# Side-chain substitutions in a minibinder against a SnoaL-like domain-containing protein

A tryptophan on a loop, flanked by leucine-rich helices, marks the binding site on the target, a SnoaL-like domain-containing protein. The binder is a helical miniprotein of 84 residues.

Target sequence: MSHPNTELIQRFYTAFQQRDAESMVACYADDVVFSDPAFGELHGDEARDMWRMLVARAQNFSLTFEGVEADDRSGRARWIASYLFGQTGRAVVNRIDARFVFRDGRIVEHRDSFDLWSWTRQALGLKGTLLGWSPLVQRAIRAQARKGLDVYRRRQPRA

Starting binder: DELEELWEIFEILKELVKELEENPSNKNSEEYKEELEELRKMLEKFEEALEEFELKVKDSEEYEELQELKEDFKDMEKELNKYQ

Structure prediction before any mutation:
Amino acid sequence: MSHPNTELIQRFYTAFQQRDAESMVACYADDVVFSDPAFGELHGDEARDMWRMLVARAQNFSLTFEGVEADDRSGRARWIASYLFGQTGRAVVNRIDARFVFRDGRIVEHRDSFDLWSWTRQALGLKGTLLGWSPLVQRAIRAQARKGLDVYRRRQPRA
Amino acid sequence: DELEELWEIFEILKELVKELEENPSNKNSEEYKEELEELRKMLEKFEEALEEFELKVKDSEEYEELQELKEDFKDMEKELNKYQ
Repeated sequence: MSHPNTELIQRFYTAFQQRDAESMVACYADDVVFSDPAFGELHGDEARDMWRMLVARAQNFSLTFEGVEADDRSGRARWIASYLFGQTGRAVVNRIDARFVFRDGRIVEHRDSFDLWSWTRQALGLKGTLLGWSPLVQRAIRAQARKGLDVYRRRQPRA
Repeated sequence: DELEELWEIFEILKELVKELEENPSNKNSEEYKEELEELRKMLEKFEEALEEFELKVKDSEEYEELQELKEDFKDMEKELNKYQ
């Protein structure tokens, strides 16, 4: 007898495990707002396209999730993503806390939190270890991530 | 290899120092002062990494190249100290 919003979160991550980006983004409201440390804040189709891009580019990807709790308004989960970072080939294990806000059975806000410095140590090696704590470098990482998403979005056929 | 990564980091730091030099109109701003302090902290962490790597390569062929990197890094530190 799980809450429908608990089932919605579980559907989102199960679709991610299956690399089914369209089932993932179908959990979102049209006007969803997503944020995390790497991309910052993304709205609507930006957020949907980010998940499509990540699924399309994932190498050796797997995830586990746990602690799924939700009520009518909000929810949370913890998940662990494991993959090879494409630019460096380095293995990443990222631990993410997710928070959700719901509207009419859809996710309208989704905030992922993780330690960006920990991510850079894994993904970038010594460069990340020495530099990744810095707000200057974190802003540069965010700008590069946003640029990569913009390039991906321009290359998508419009249907 | 780790020595090559250290050279790449050095080049990144050198570009950051150069960018700081090329922004004279903002030298009294709080943003400039914060960026200078962050860059100094990056240089301190890099120096620690050089010293740690030196212990690893003390009996190897990489030691001489590491000394060249350390000298170039000292020159960069002197350049940054002009902007106190």

Every structure and effect on binding here is a computed estimate, presumably reasonable but never measured.

At the start, binder helix 1 lies against target L126, K127, L130 and L131, while helix 2 covers W133 through L136 and also reaches L130 and L131. All target residues discussed are numbered 90 or higher, so lower numbers belong to the binder.

## 1. M42Q/K45T

With M42Q/K45T, the design is expected to be a weaker binder than the start. On helix 2, M42 lies among target L131, W133 and L136, and K45 rests against W133. The variant cannot be placed reliably. Both new side chains offer less hydrocarbon to cover the tryptophan, a plausible cost, though their effects cannot be separated.

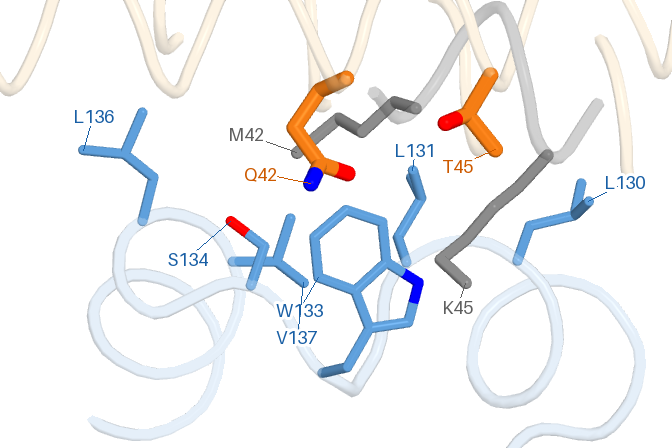
M42Q/K45T near target L131, W133 and L136, with old side chains gray, new ones orange and target residues blue. These views use one predicted model apiece and draw its polar contacts as dashes; the description keeps to bonds found in a majority of the models.

## 2. E2L/E38K

E2L/E38K is predicted to destabilize the complex. E2, at the start of helix 1, only grazes target L126, whereas E38 on helix 2 hydrogen-bonds to S134 and the L136 backbone and touches P135 and L136. Lysine cannot accept such bonds and may offer little in exchange, but the new binding geometry is uncertain.

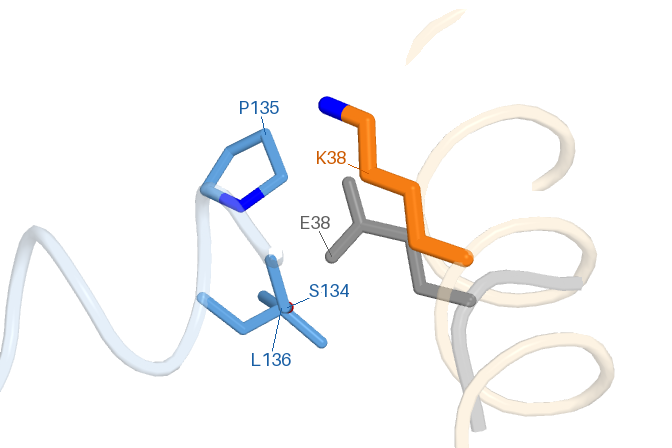
E38K beside target S134, P135 and L136.

## 3. E35V/M42W

A weaker binder is expected from E35V/M42W. Both original helix 2 residues contact target L136, and M42 also meets L131 and W133. No dependable arrangement emerges for the variant. A rigid indole may not fit where flexible methionine does, although the valine could also be responsible.

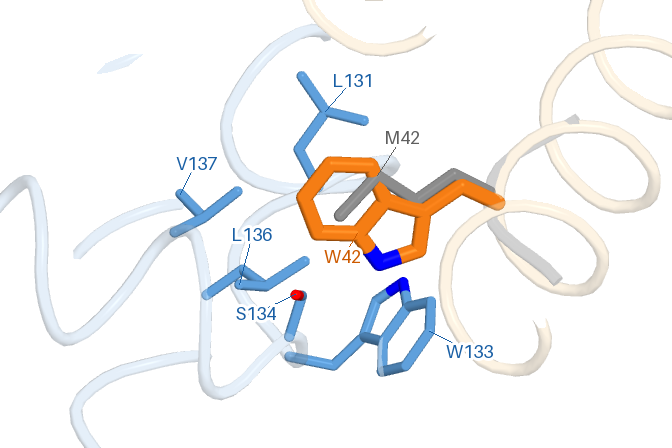
M42W, overlaid on the earlier design's pose, near target L131, W133 and L136.

## 4. F46W

On its own, F46W is predicted to destabilize the complex. F46 on helix 2 just brushes target L130, and with tryptophan there the binder has no well-defined position. The larger ring may crowd the interface edge or disturb packing between the binder's helices.

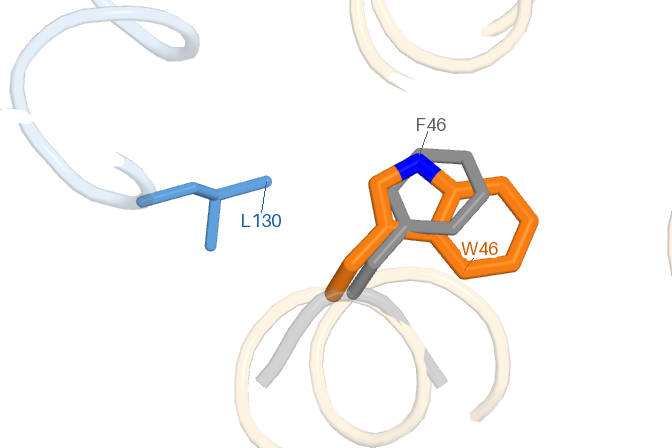
F46W next to target L130.

## 5. L6K/I12M/F46V

The L6K/I12M/F46V design is expected to be a weaker binder, so the start remains the running best. On helix 1, L6 contacts target L126 and I12 contacts L131, while F46 on helix 2 skims L130. The new contacts are unresolved. A charge beside L126 or a cavity left by the phenyl ring could each be costly, and the methionine may contribute.

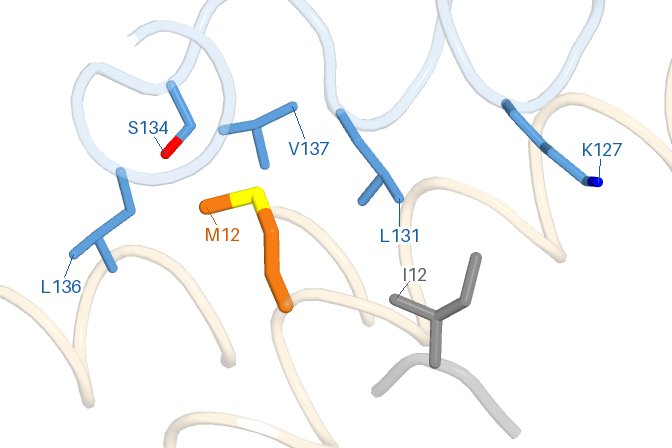
I12M, superimposed on the earlier design's pose, near target K127, L131 and V137.

## 6. I9T/M76L

I9T/M76L is predicted to stabilize the complex and becomes the running best. I9 on helix 1 touches target L126, K127, L130 and L131, of which the smaller T9 keeps K127 and L131. Nearby, binder E5 gains a hydrogen bond to the L126 backbone and I12 reaches K127, suggesting that the helix settles differently. Position 76 on helix 3 makes no lasting target contact with either side chain, but leucine could act through the fold.

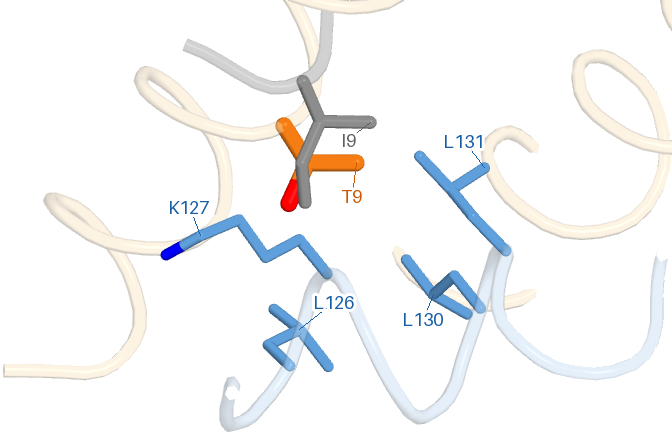
I9T among target L126, K127, L130 and L131.

## 7. K41E

Adding K41E is expected to give a stronger binder, and the substitution is carried forward. Lysine and glutamate both lie against target W133 from helix 2, so the contacts do not explain the gain. A negative charge may better suit this stretch of the target, which is rich in basic residues.

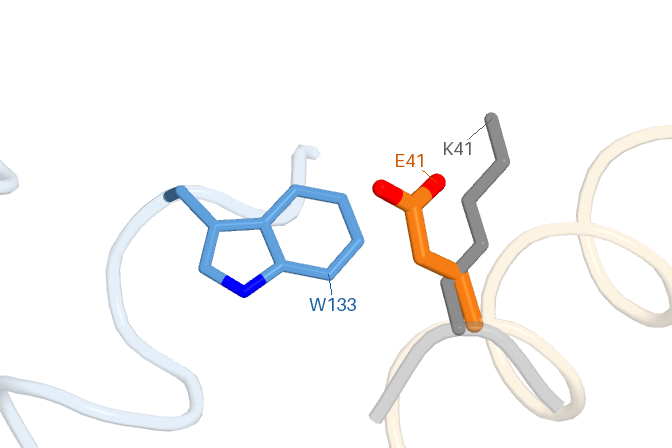
K41E against target W133.

## 8. E35M/E38G

E35M/E38G is predicted to destabilize the complex severely. In the running best, E35 contacts target L136 and forms a salt bridge with R139, while E38 bonds to S134 and the L136 backbone. The variant has no trustworthy placement. Methionine cannot form the salt bridge, and glycine supplies neither side-chain bonds nor packing and tends to loosen helices.

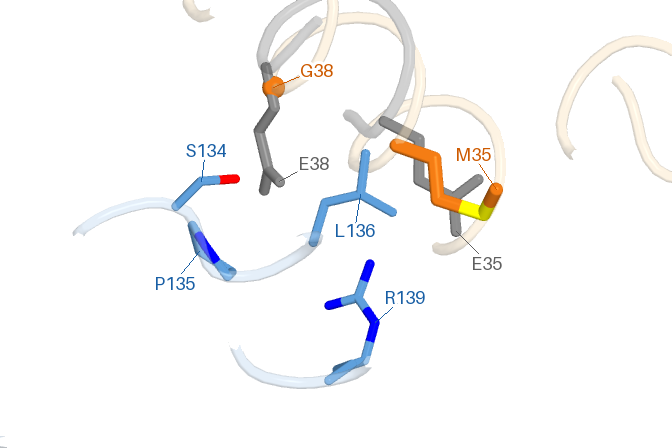
E35M/E38G near target S134, P135, L136 and R139.

## 9. E5M/I12L/E41D

With E5M/I12L/E41D, a much weaker binder is expected. Beforehand, E5 bonds to the backbone of target L126, I12 meets K127 and L131, and E41 rests on W133. Afterwards, the binding mode is unclear. Methionine forfeits the hydrogen bond, leucine branches differently and aspartate has less reach, any of which might matter.

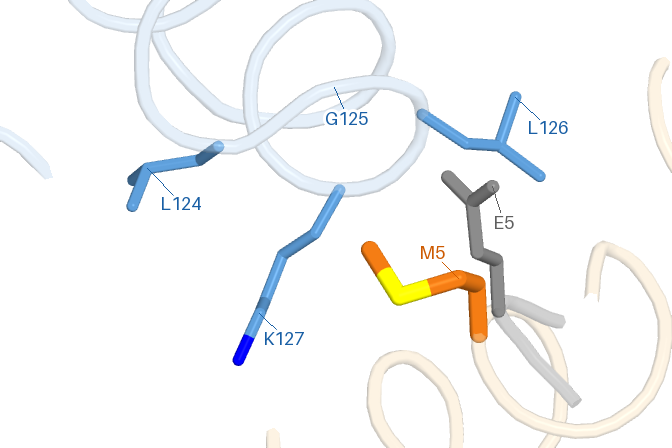
E5M beside target G125, L126 and K127.

## 10. I12V

I12V is predicted to stabilize the complex and joins the running best. Valine keeps the contact with target L131 and gives up K127, while neighboring binder L13 now meets L131 too. Trimming one carbon while retaining the branch near the backbone may let helix 1 fit more snugly around that leucine.

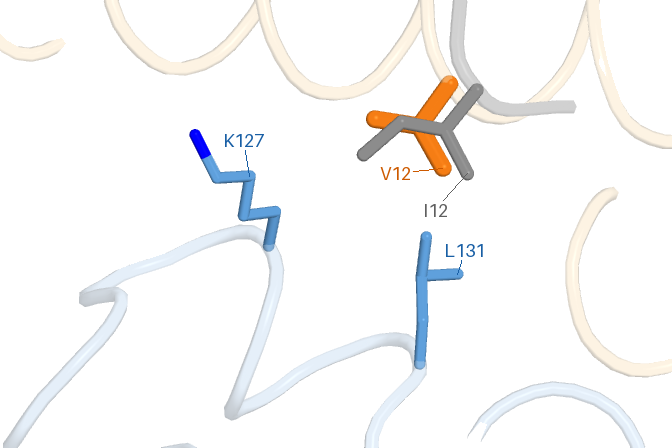
I12V with target K127 and L131.

## 11. E48K

E48K leaves predicted binding essentially unchanged and is not kept. Neither side chain at this helix 2 position engages the target consistently, which probably explains why a charge reversal is tolerated.

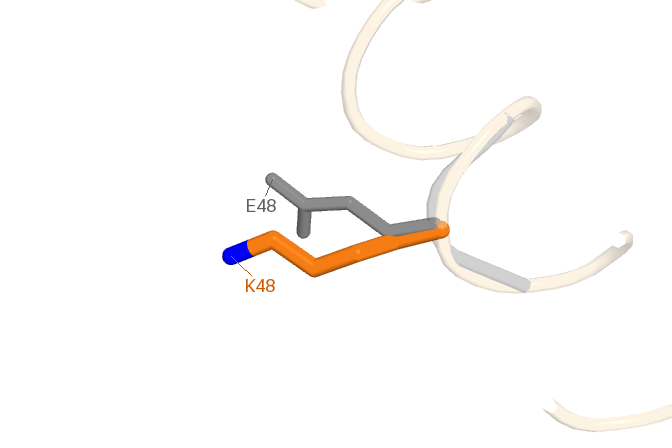
E48K, with no target residue close enough to be drawn.

## 12. E11D/L16E/E38Y

The E11D/L16E/E38Y design is expected to be a far weaker binder. On helix 1, E11 has no regular target partner and L16 lightly touches target L136 and V137. On helix 2, E38 bonds to S134 and the L136 backbone. The variant's contacts cannot be assigned. A carboxylate at 16 would face nonpolar side chains, and tyrosine may be too bulky at 38.

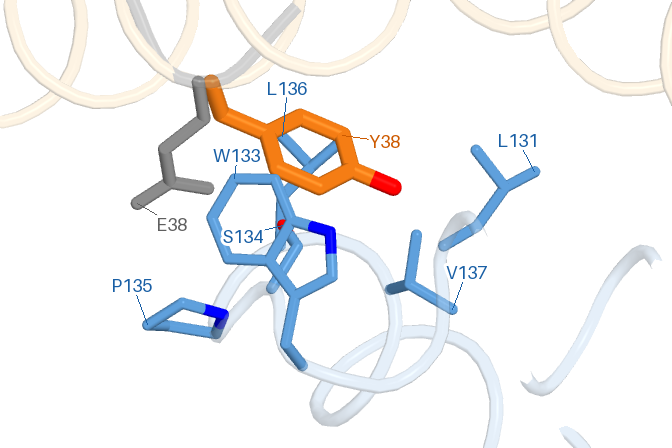
E38Y, laid onto the earlier design's pose, near target W133, S134, P135 and L136.

## 13. E38D/A49P

Together, E38D/A49P are predicted to destabilize the complex. The shorter D38 retains the bond to target S134 and touches W133, but loses P135 and the bond to the L136 backbone. P49 contacts L130 just as alanine does, yet proline lacks an amide hydrogen and may distort helix 2. Either substitution could account for the result.

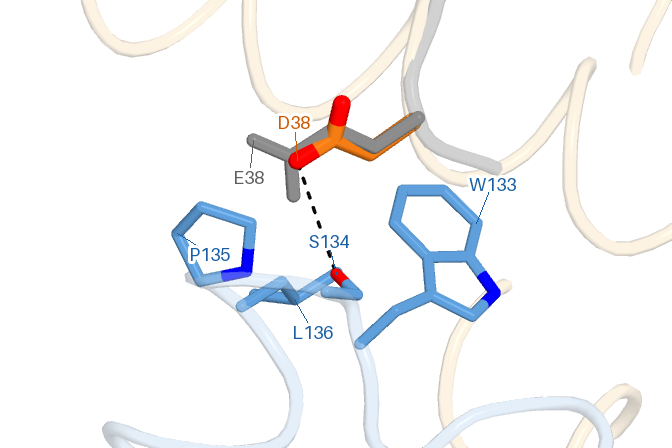
E38D beside target W133, S134, P135 and L136.

## 14. V12F/E35I

V12F/E35I is expected to yield a weaker binder. F12 extends beyond target L131 to K127 and V137. However, I35 loses the R139 salt bridge and scarcely reaches L136, and binder K45 no longer rests on W133. The ring's wider reach apparently does not offset the losses along helix 2, and might help cause them.

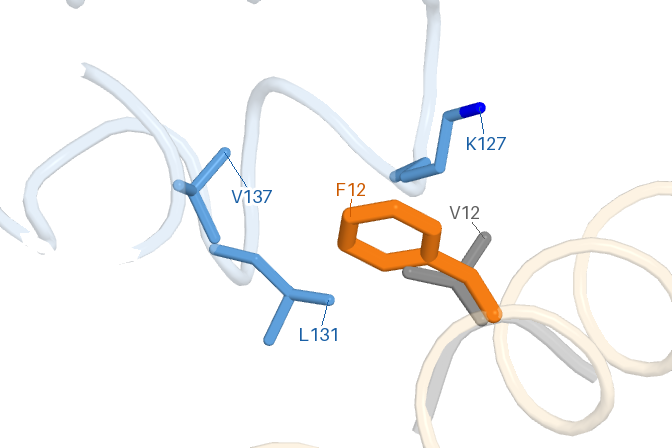
V12F among target K127, L131 and V137.

## 15. L16F/E35Y/E38I

L16F/E35Y/E38I is predicted to stabilize the complex greatly and becomes the running best. F16 sits against target L136 and V137, which leucine only grazes. Y35 keeps the L136 contact without the R139 salt bridge. I38 trades glutamate's hydrogen bonds for packing across W133, P135 and L136, and binder M42 gains contact with S134.

The substitutions converge on target L136, suggesting that enclosing it in well-fitted nonpolar groups outweighs the lost polar interactions. None can be credited individually.

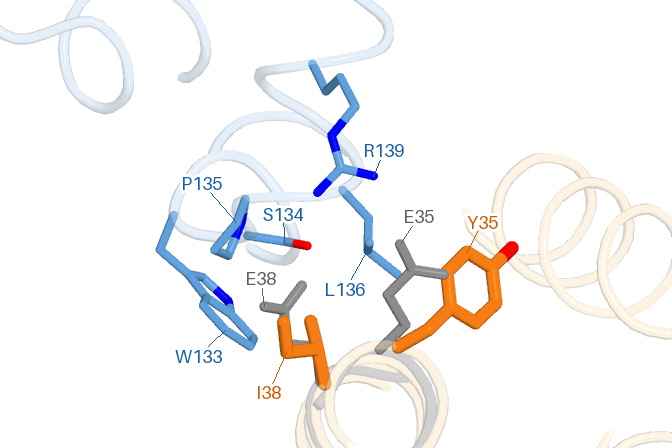
E35Y/E38I near target W133, P135, L136 and R139.

## 16. K45Y

K45Y alone is expected to make a much weaker binder. In the running best, K45 on helix 2 only skirts target L130 and W133, and the tyrosine variant finds no reliable position. Such light contacts do not explain so large an effect, though there may be too little room for a ring.

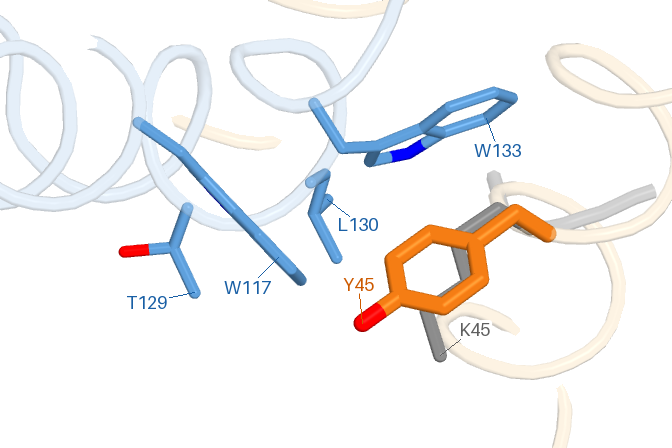
K45Y near target W117, T129, L130 and W133.

## 17. Y35E/M42L

For Y35E/M42L, the prediction is a sharply destabilized complex. Y35 covers target L136 and M42 spans L131, W133, S134 and L136, but the placement of their replacements is uncertain. Restoring glutamate removes the aromatic cover, and branched leucine may fit poorly in methionine's space. Earlier running bests accommodate E35, which casts suspicion on M42L without isolating it.

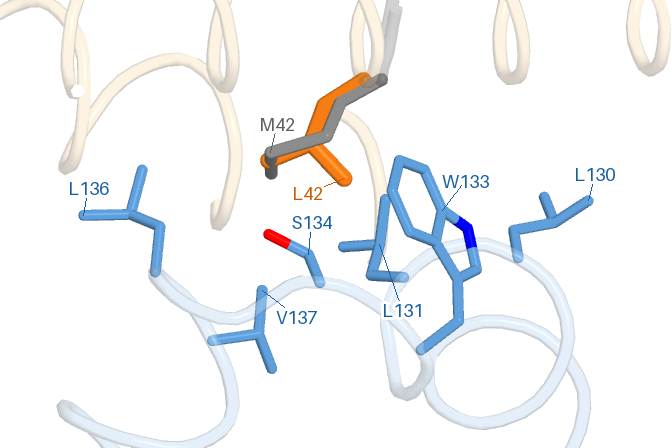
M42L among target L131, W133, S134 and L136.

## What the target wants from a binder

The best design overall is design 15, which carries I9T/I12V/L16F/E35Y/E38I/K41E/M76L and is expected to be a far stronger binder than the start. Its interface is predicted with confidence.

Final binder: DELEELWETFEVLKEFVKELEENPSNKNSEEYKEYLEILREMLEKFEEALEEFELKVKDSEEYEELQELKEDFKDLEKELNKYQ

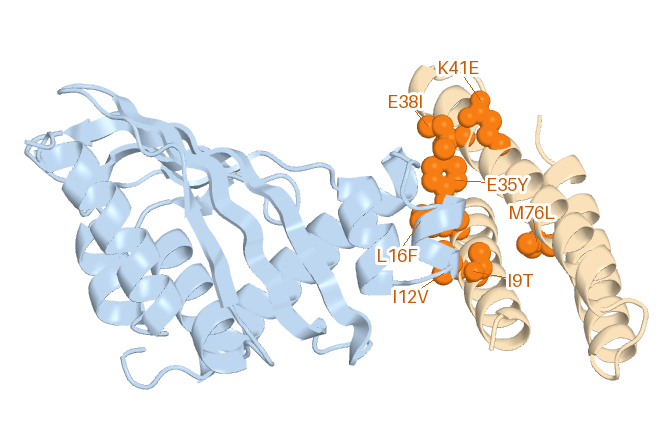
The final complex, with the target pale blue, the binder pale orange and side chains that differ from the start as orange spheres.

The predictions favor a closely fitted, largely nonpolar face built from two helices. On helix 1, compact T9 and V12 join L13 around target L131, L6 covers L126, and the larger F16 reaches L136 and V137. Binder E5 adds a polar anchor, bonding to the L126 backbone and forming a salt bridge with target R90.

On helix 2, the favored combination places aromatic Y35 and branched I38 against target L136, acidic E41 beside W133, flexible M42 between L131, W133 and L136, and small A49 against L130. Of the retained substitutions, only I12V and K41E show a predicted benefit individually.

The predictions argue against tyrosine at binder position 45 and tryptophan at 46. More tentatively, because the evidence comes from combined substitutions, they disfavor replacing M42 or E5, placing a charge at 6 or 16, enlarging residue 12, and introducing glycine or proline into helix 2.